Scientist: The target is a NIF system FeS cluster assembly NifU N-terminal domain-containing protein from Phytoplasma.

Target sequence: MPERNKMFDAKKHEIIMKHYHNPQNQTDVRLPGYIPFEKQTSYCGDKVIIQLKCDNNKIIDIKYEANICSICVASASVMSVYLQHLTKTQTLNKINHFMAMVQNQTYDSTLLNSDLKSFDIVYQLPGKINCVLLPWQTLQEFLLG

Starting minibinder: MEEIRRMLEREKERVEAAAPEVFVALFGDDDASPEERARYVRELRMYHREIRLLERMLEELDN

Predicted complex (target, then binder):
């Protein structure tokens, strides 16, 4: 297949659109028992606020506030679904591989499910890589901090 | 039957070339209004549905 067709994949488009149009775990309500943190970047011009609930060094639930570009919304939604019930170490490992994939770098595909792998087409959207990375970087920085 | 297959394949190629442009408009254009974004979502859903229909029709020609 020609490399131009790498951008087109109807199944990957549908997954990304689903998370944009019907985002999971999005809220603007401050939730008791959650730890809020945020990051803003000039690349997409927006801010991501994450609220994280943890128990015994495991992520129990992830919520976020989406006043952010469309691809960042889709990215935050898919992150919030697939990083639940992981330890800090497991979460950081999955974050590293997702971010490597989005940046078209070597990654272990066995660590990312098919919905997460749908974002591998974003490398071909110039100027949007940092928008996709923003929710993941926000969580990563908190966990490392 | 060969002429029908070629027609379906050409139409599938047309949609496969158009859908990425709408995807880029939806996710790559920060200036789009909420109304424009809603239109892009509908257009992209329509293109994806058309592709699935065309794929089914091509498979049926093989059976």
């Amino acid at each position: 297949m020609p490399e131009r067709n790498k951008m087109f994949d109807a199944k990957k488009h549908e997954i990304i659109m689903k998370h944009y149009h019907n985002p999971q775990n999005q809220t603007d309500v401050r939730l008791p028992g959650y730890i809020p943190f945020e990051k803003q970047t000039s690349y997409c011009g927006d801010k991501v606020i994450i609220q994280l609930k943890c128990d015994n060094n495991k992520i129990i639930d992830i919520k976020y506030e989406a006043n952010i570009c469309s691809i960042c919304v889709a990215s935050a939604s898919v992150m919030s679904v697939y990083l639940q019930h992981l330890t800090k170490t497991q979460t950081l490992n999955k974050i590293n591989h997702f971010m490597a994939m989005v940046q078209n770098q070597t990654y272990d595909s066995t660590l990312l499910n098919s919905d997460l792998k749908s974002f591998d087409i974003v490398y071909q959207l110039p100027g949007k890589i940092n928008c996709v990375l923003l929710p993941w970087q926000t969580l990563q920085e908190f966990l490392l901090g | 039957m060969e002429e029908i297959r070629r027609m379906l394949e050409r139409e599938k190629e047309r949609v496969e070339a158009a859908a990425p442009e709408v995807f880029v408009a939806l996710f790559g254009d920060d200036d789009a209004s909420p109304e424009e974004r809603a239109r892009y979502v509908r257009e992209l859903r329509m293109y994806h549905r058309e592709i699935r229909l065309l794929e089914r029709m091509l498979e049926e020609l093989d059976n």

Colleague: All structures and binding changes here come from computer predictions, not measurements.

Scientist: The first trial is H48F, in the binder's second helix. His48 touches the target's Ala10, His13 and Glu14, with a hydrogen bond to His13. Is the variant predicted to bind more tightly or more loosely than the start?

Colleague: More tightly, so it becomes the best design so far. Phe48 gives up the hydrogen bond but keeps those neighbours and also reaches the target's Phe8 and Met17. A larger, nonpolar ring probably covers this partly greasy surface better.

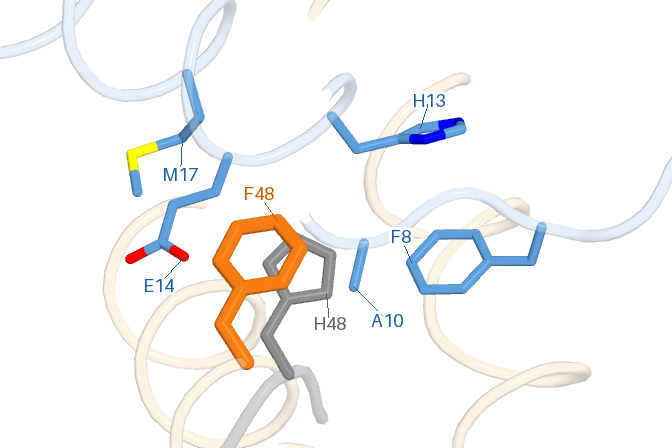
H48F beside the target's Phe8, Ala10, His13, Glu14 and Met17, with the old side chain gray, the new one orange and target residues blue. Dashes in these pictures mark polar contacts in a single prediction; the text follows the consensus of the predictions, so the two can differ.

Scientist: Next come L26E and L44W. Leu26, in the first helix, rests on the target's Tyr20, and its backbone hydrogen-bonds to Ser70. Leu44, in the second, meets the target's Met17. Is the pair a predicted upgrade?

Colleague: No, a severe downgrade, and the binder can't be placed reliably. A charge against a nonpolar surface could be responsible, or crowding by tryptophan, but this trial can't separate them.

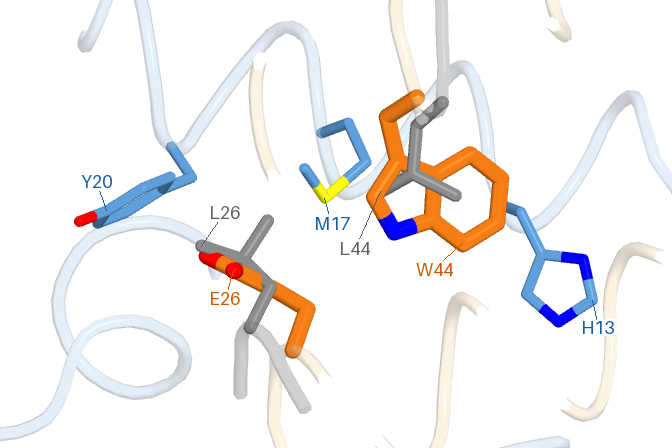
L26E and L44W, with the target's His13, Met17 and Tyr20.

Scientist: What about P20A with F48H? Pro20, in the first helix, touches the target's Phe8, while Phe48 spans Phe8 to Met17. Predicted gain, loss or no change?

Colleague: A loss. Ala20 only grazes the target's His13, and His48 retains just His13 and Glu14, although the binder's Val41 picks up Met17. Both substitutions shed nonpolar contact, so either could contribute.

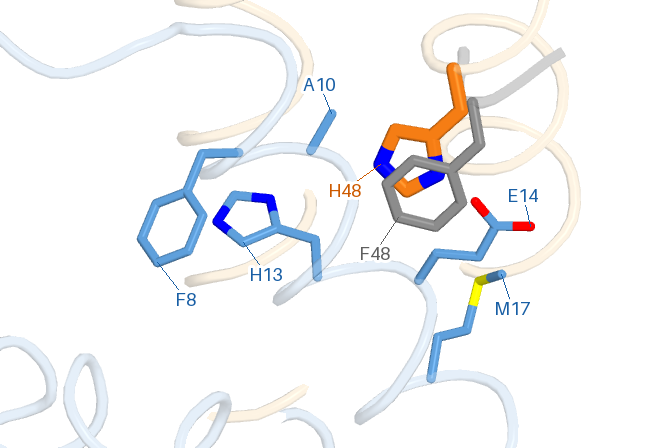
F48H, with the target's Phe8, Ala10, His13, Glu14 and Met17.

Scientist: Phe23, in the first helix, nestles among the target's His13, Ile16, Ile121 and Leu125. Does F23N leave predicted binding intact?

Colleague: No, it impairs it badly, and no trustworthy bound arrangement emerges. Asparagine is small and polar, so it presumably leaves this hydrophobic patch uncovered.

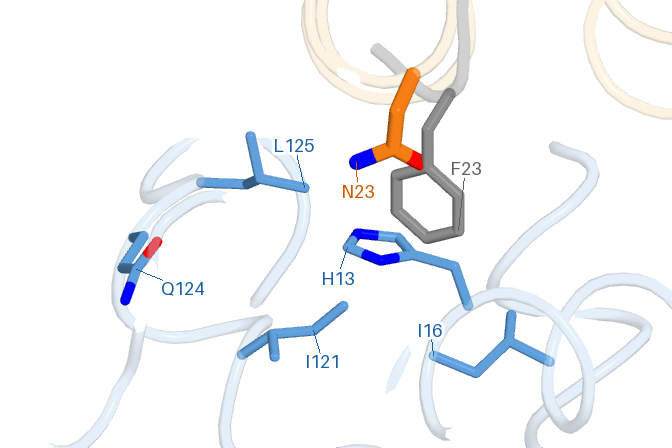
F23N, with the target's His13, Ile16, Ile121, Gln124 and Leu125.

Scientist: Now V24T and R37K. Val24, in the first helix, touches the target's Leu125, and Arg37, in the second, hydrogen-bonds to its Ser70. Tighter or looser than the best design so far?

Colleague: Tighter in the prediction, and both are carried forward. Thr24 still touches Leu125 and Lys37 still bonds to Ser70, so the contacts don't explain the improvement or show which substitution matters.

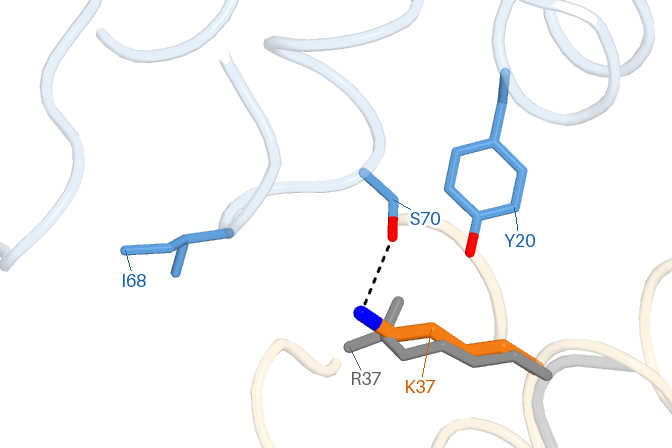
R37K, with the target's Tyr20, Ile68 and Ser70.

Scientist: The binder's Met1 lies at its loose end, without a lasting target contact. Is M1N an upgrade?

Colleague: No, it's predicted to be a sideways move, so Met1 stays. Asn1 makes no stable contact either, which probably explains the indifference.

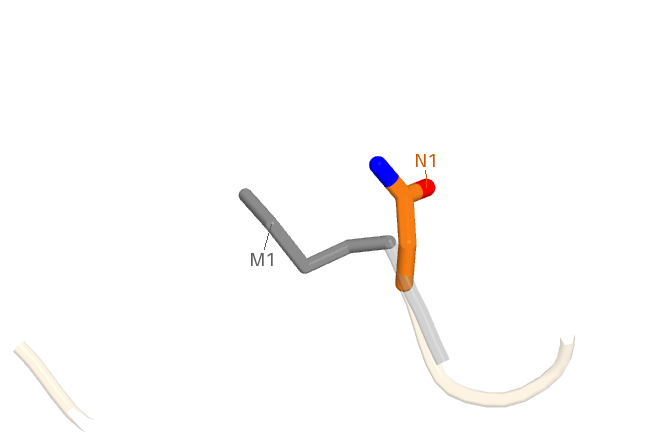
M1N, with no target residue near enough to draw.

Scientist: Then P20Q with R45F. Pro20 lies against the target's Phe8, and Arg45, in the second helix, against its Met17. Gain, loss or no change?

Colleague: A predicted gain, and the pair joins the best design so far. Gln20 keeps Phe8 and adds a hydrogen bond to the target's His13, which proline's side chain cannot make. Phe45 spreads across the target's Met17, Lys18 and His21. The new bond, the broader coverage or both may help.

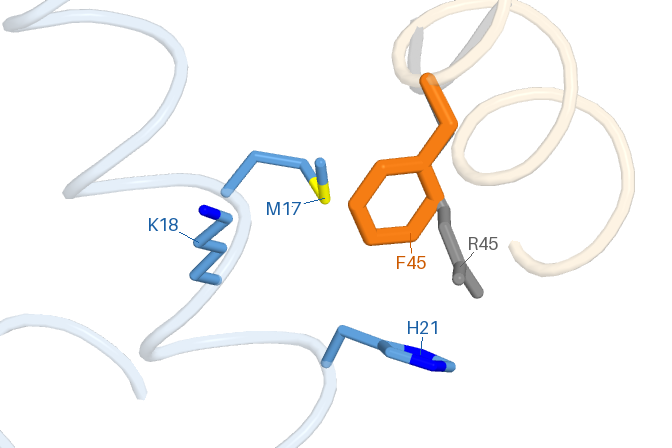
R45F, with the target's Met17, Lys18 and His21.

Scientist: Phe27, in the first helix, contacts the target's Ile16, Met17, Tyr20, Ser70 and Ile71. Val41, in the second, contacts its Tyr20 and His21. Does binding survive F27A with V41S?

Colleague: It's predicted to suffer greatly. Ala27 has only a backbone hydrogen bond to the target's Lys128, and Ser41 bonds to His21 but leaves Tyr20. The binder's Phe23 and Leu26 gain Met17, yet Leu26 loses Tyr20 and Lys37 loses Ser70. Stripping away nonpolar surface is the likely cost, though I can't divide it between the substitutions.

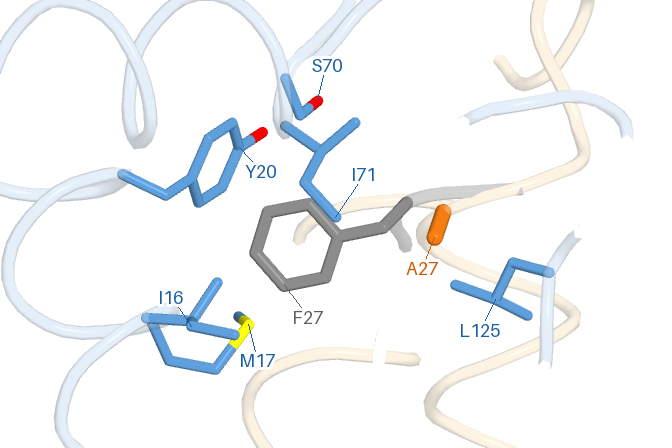
F27A, with the target's Ile16, Met17, Tyr20, Ser70, Ile71 and Leu125.

Scientist: Consider F23W with F48S. At this point Phe23 touches the target's His13, Ile16 and Ile121, and Phe48 touches its His13, Glu14 and Met17. Tighter or looser?

Colleague: Looser, as modelled. Trp23 keeps those neighbours, reaches the target's Leu125 and hydrogen-bonds to the His13 backbone, while Ser48 merely brushes Glu14. I suspect the missing ring at 48, but tryptophan's own effect remains unknown.

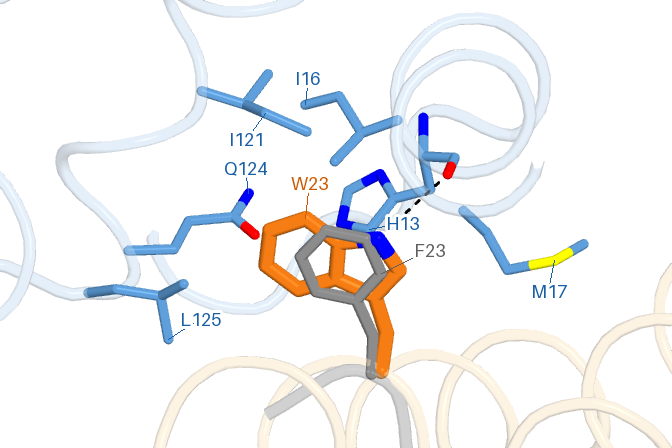
F23W, with the target's His13, Ile16, Met17, Ile121, Gln124 and Leu125.

Scientist: Val41 sits against the target's Tyr20 and His21. Is V41Q alone an upgrade?

Colleague: No, a predicted downgrade. Gln41 stays on Tyr20 and trades snug contact with His21 for a hydrogen bond. Compact valine may suit these rings better, since a polar group has to shed water before it can bond.

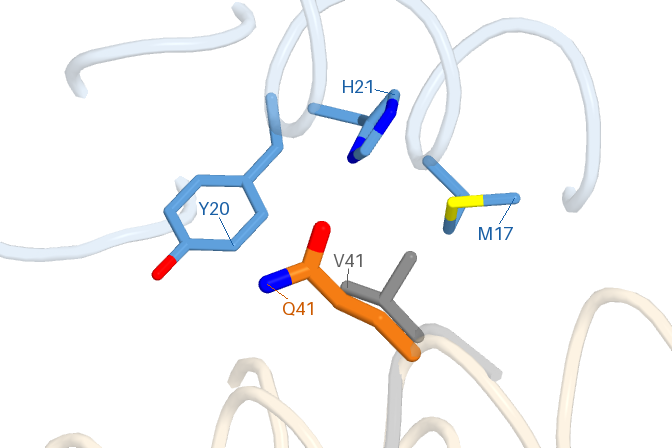
V41Q, with the target's Met17, Tyr20 and His21.

Scientist: And F27I, replacing the ring that lies among the target's Ile16, Met17, Tyr20, Ser70 and Ile71? Gain, loss or no change?

Colleague: A computed loss. Ile27 keeps only Ile71 from that group and meets the target's Leu125 and Lys128 instead, with a backbone hydrogen bond to Lys128. The binder's Phe23 and Leu26 pick up Met17, but Lys37 loses Ser70. Being hydrophobic seems insufficient here without phenylalanine's reach and flat shape.

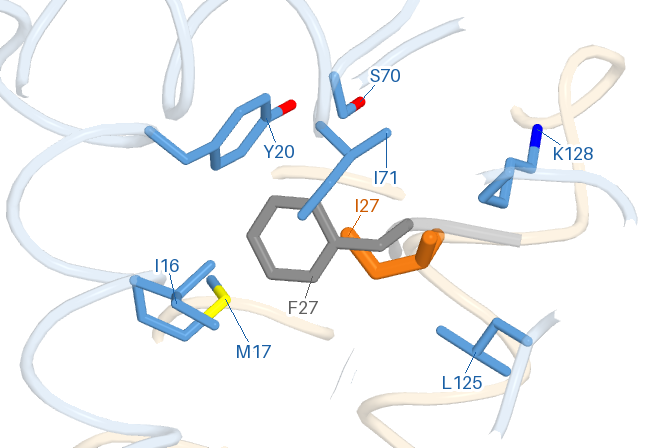
F27I, with the target's Ile16, Met17, Tyr20, Ser70, Ile71, Leu125 and Lys128.

Scientist: Phe48 covers the target's His13, Glu14 and Met17. Does F48H by itself leave binding intact?

Colleague: No, it weakens predicted binding. His48 holds on to His13 and Glu14 but loses Met17. That agrees with the first trial and suggests that a nonpolar ring reaching the methionine is what helps.

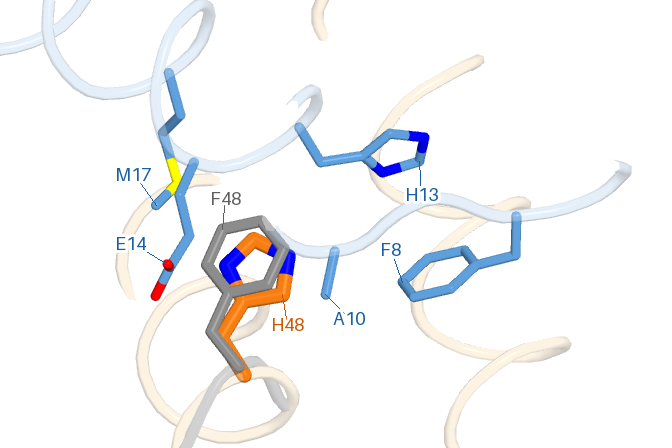
F48H, with the target's Phe8, Ala10, His13, Glu14 and Met17.

Scientist: Next is Q20L with L26Y. Gln20 touches the target's Phe8 and hydrogen-bonds to its His13. Leu26 touches its Tyr20, with a backbone bond to Ser70. Tighter or looser?

Colleague: Far looser in the prediction, with no dependable placement of the binder. Leucine can't make glutamine's hydrogen bond, and tyrosine may be too bulky at 26. Without a reliable structure, both explanations are guesses.

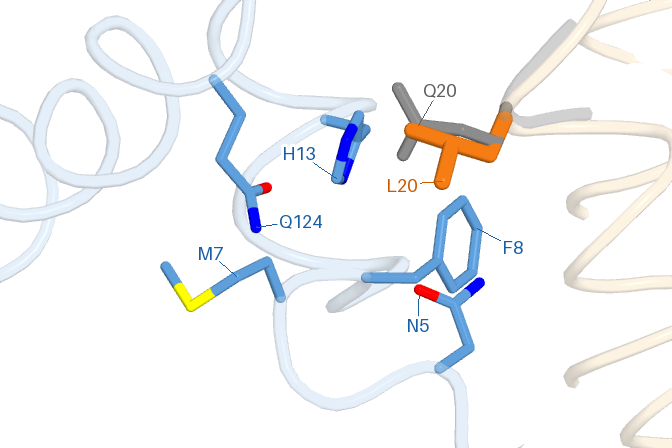
Q20L, with the target's Asn5, Met7, Phe8, His13 and Gln124.

Scientist: Is E16D with F27L an upgrade? Glu16, in the first helix, leans on the target's Phe8, and Phe27 contacts its Ile16, Met17, Tyr20, Ser70 and Ile71.

Colleague: No, a large predicted downgrade. Asp16 still touches Phe8, but Leu27 lets go of Ile16 and Ile71. The binder's Phe23 and Leu26 gain Met17, while Lys37 loses Ser70 and Val41 loses Tyr20. An underfilled site at 27 would fit the isoleucine result, though Asp16 may contribute.

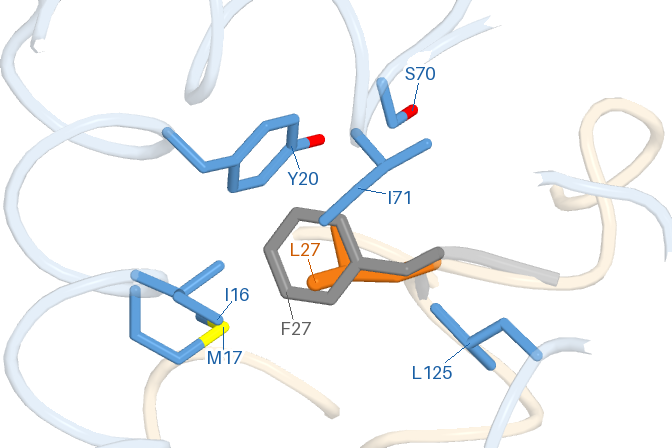
F27L, with the target's Ile16, Met17, Tyr20, Ser70, Ile71 and Leu125.

Scientist: Now Q20S with F23Y. Gln20 meets the target's Phe8 and bonds to His13, while Phe23 meets its His13, Ile16 and Ile121. Gain, loss or no change?

Colleague: A predicted loss. Ser20 keeps Phe8 without the hydrogen bond, and Tyr23 keeps His13 and Ile16 without Ile121. Serine may be too short, or tyrosine's hydroxyl may be unwelcome in a greasy patch.

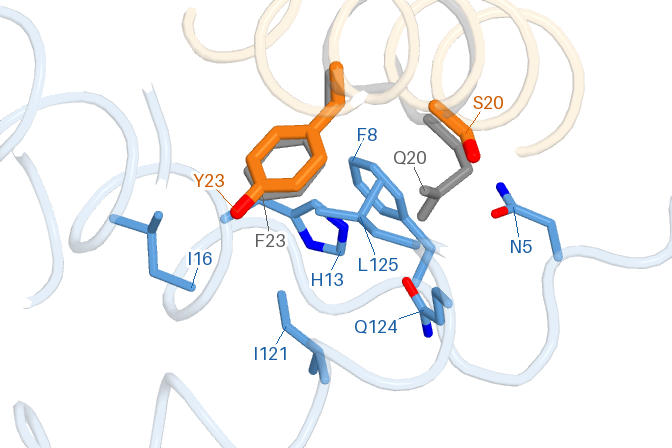
Q20S and F23Y, with the target's Phe8, His13, Ile16, Ile121 and Leu125.

Scientist: Does F48K leave binding intact, given that Phe48 lies over the target's His13, Glu14 and Met17?

Colleague: No, predicted binding falls sharply. Lys48 forms a salt bridge with Glu14 but abandons His13 and Met17. The binder's Arg52 also loses its own bridge to Glu14, and Leu44 loses Met17. Lysine seems to replace an existing charge pair while sacrificing the ring's coverage.

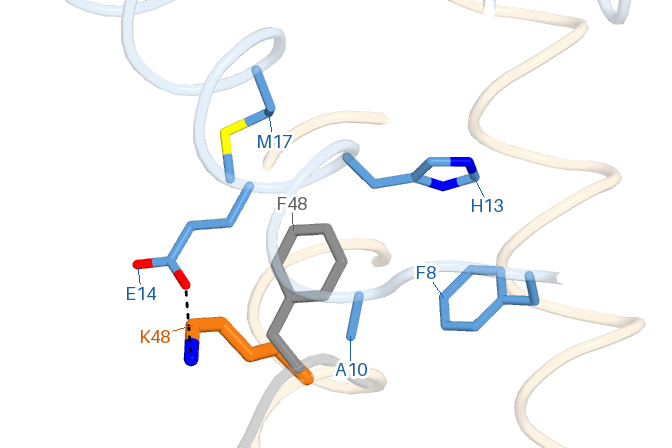
F48K, with the target's Phe8, Ala10, His13, Glu14 and Met17.

Scientist: Leu44 rests on the target's Met17. Is L44G tighter or looser?

Colleague: Predicted to be tighter, so it's the new best design so far. Gly44 hardly reaches Met17, but the binder's Leu26 now contacts that methionine and Phe45 extends to the target's Glu14. Glycine usually destabilizes a helix, but here removing bulk may let its neighbours settle closer.

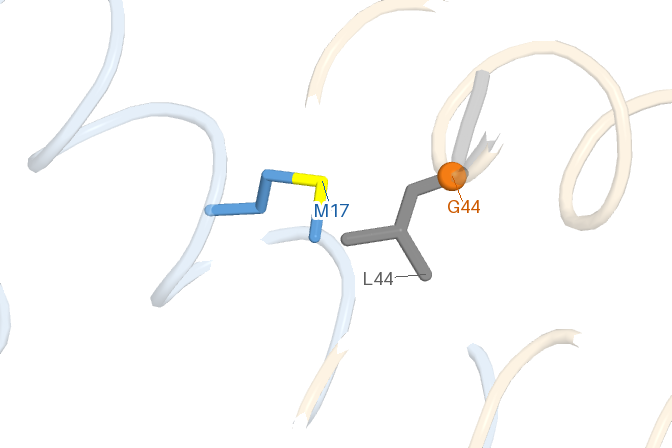
L44G, with the target's Met17.

Scientist: Leu26 now touches the target's Met17 and Tyr20. Is L26R an upgrade?

Colleague: No, a steep predicted downgrade. Arg26 keeps both contacts and hydrogen-bonds to the target's Tyr20 and Ser70. The binder's Asp30 also bonds to Ser70, and Val41 gains Met17. The contacts alone don't explain the drop, but partly burying a long, charged side chain may cost more than the bonds return.

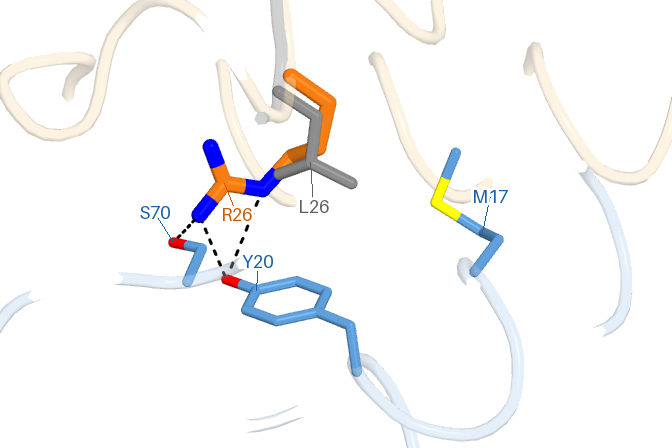
L26R, with the target's Met17, Tyr20 and Ser70.

Scientist: Which design comes out best overall?

Colleague: The one combining P20Q, V24T, R37K, R45F, L44G and H48F. It is predicted to bind far better than the start, and its interface is modelled with confidence.

Final sequence: MEEIRRMLEREKERVEAAAQEVFTALFGDDDASPEEKARYVREGFMYFREIRLLERMLEELDN

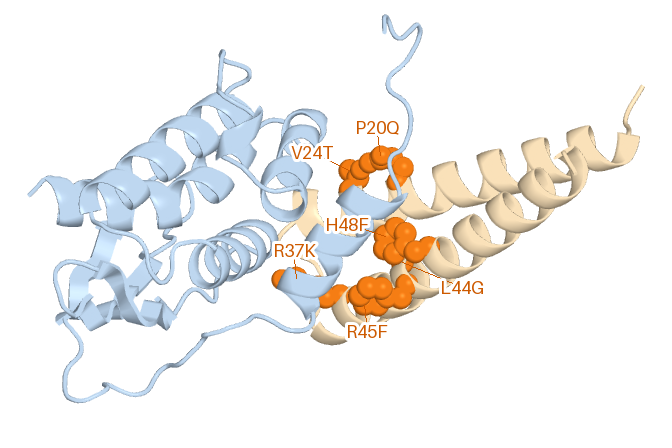
The whole final complex, with the target pale blue, the binder pale orange and side chains that differ from the start as orange spheres.

Scientist: So what does this target want from a binder?

Colleague: The predictions favor nonpolar coverage of the target helix running from Ala10 to His21, and of the nearby Ile71, Ile121 and Leu125. Phenylalanines carry much of it: the binder's Phe23 by Ile16 and Ile121, Phe27 between Ile16, Tyr20 and Ile71, and Phe48 over His13, Glu14 and Met17. They also favor leucine at 26, valine at 41 and glycine over leucine at 44. Phe45 and Gln20 are supported only as a pair, as are Thr24 and Lys37.

Polar contacts surround that core in the final model. The binder's Gln20 hydrogen-bonds to the target's His13 and Gln124, Asp30 pairs with Lys128, and Arg52 with Glu14, though neither salt bridge is tested on its own.

The predictions argue against shrinking the ring at 27, putting asparagine at 23, or placing a positive charge at 26 or 48. At 26, 41 and 48, an added hydrogen bond or salt bridge doesn't make up for replacing a well-fitted nonpolar side chain.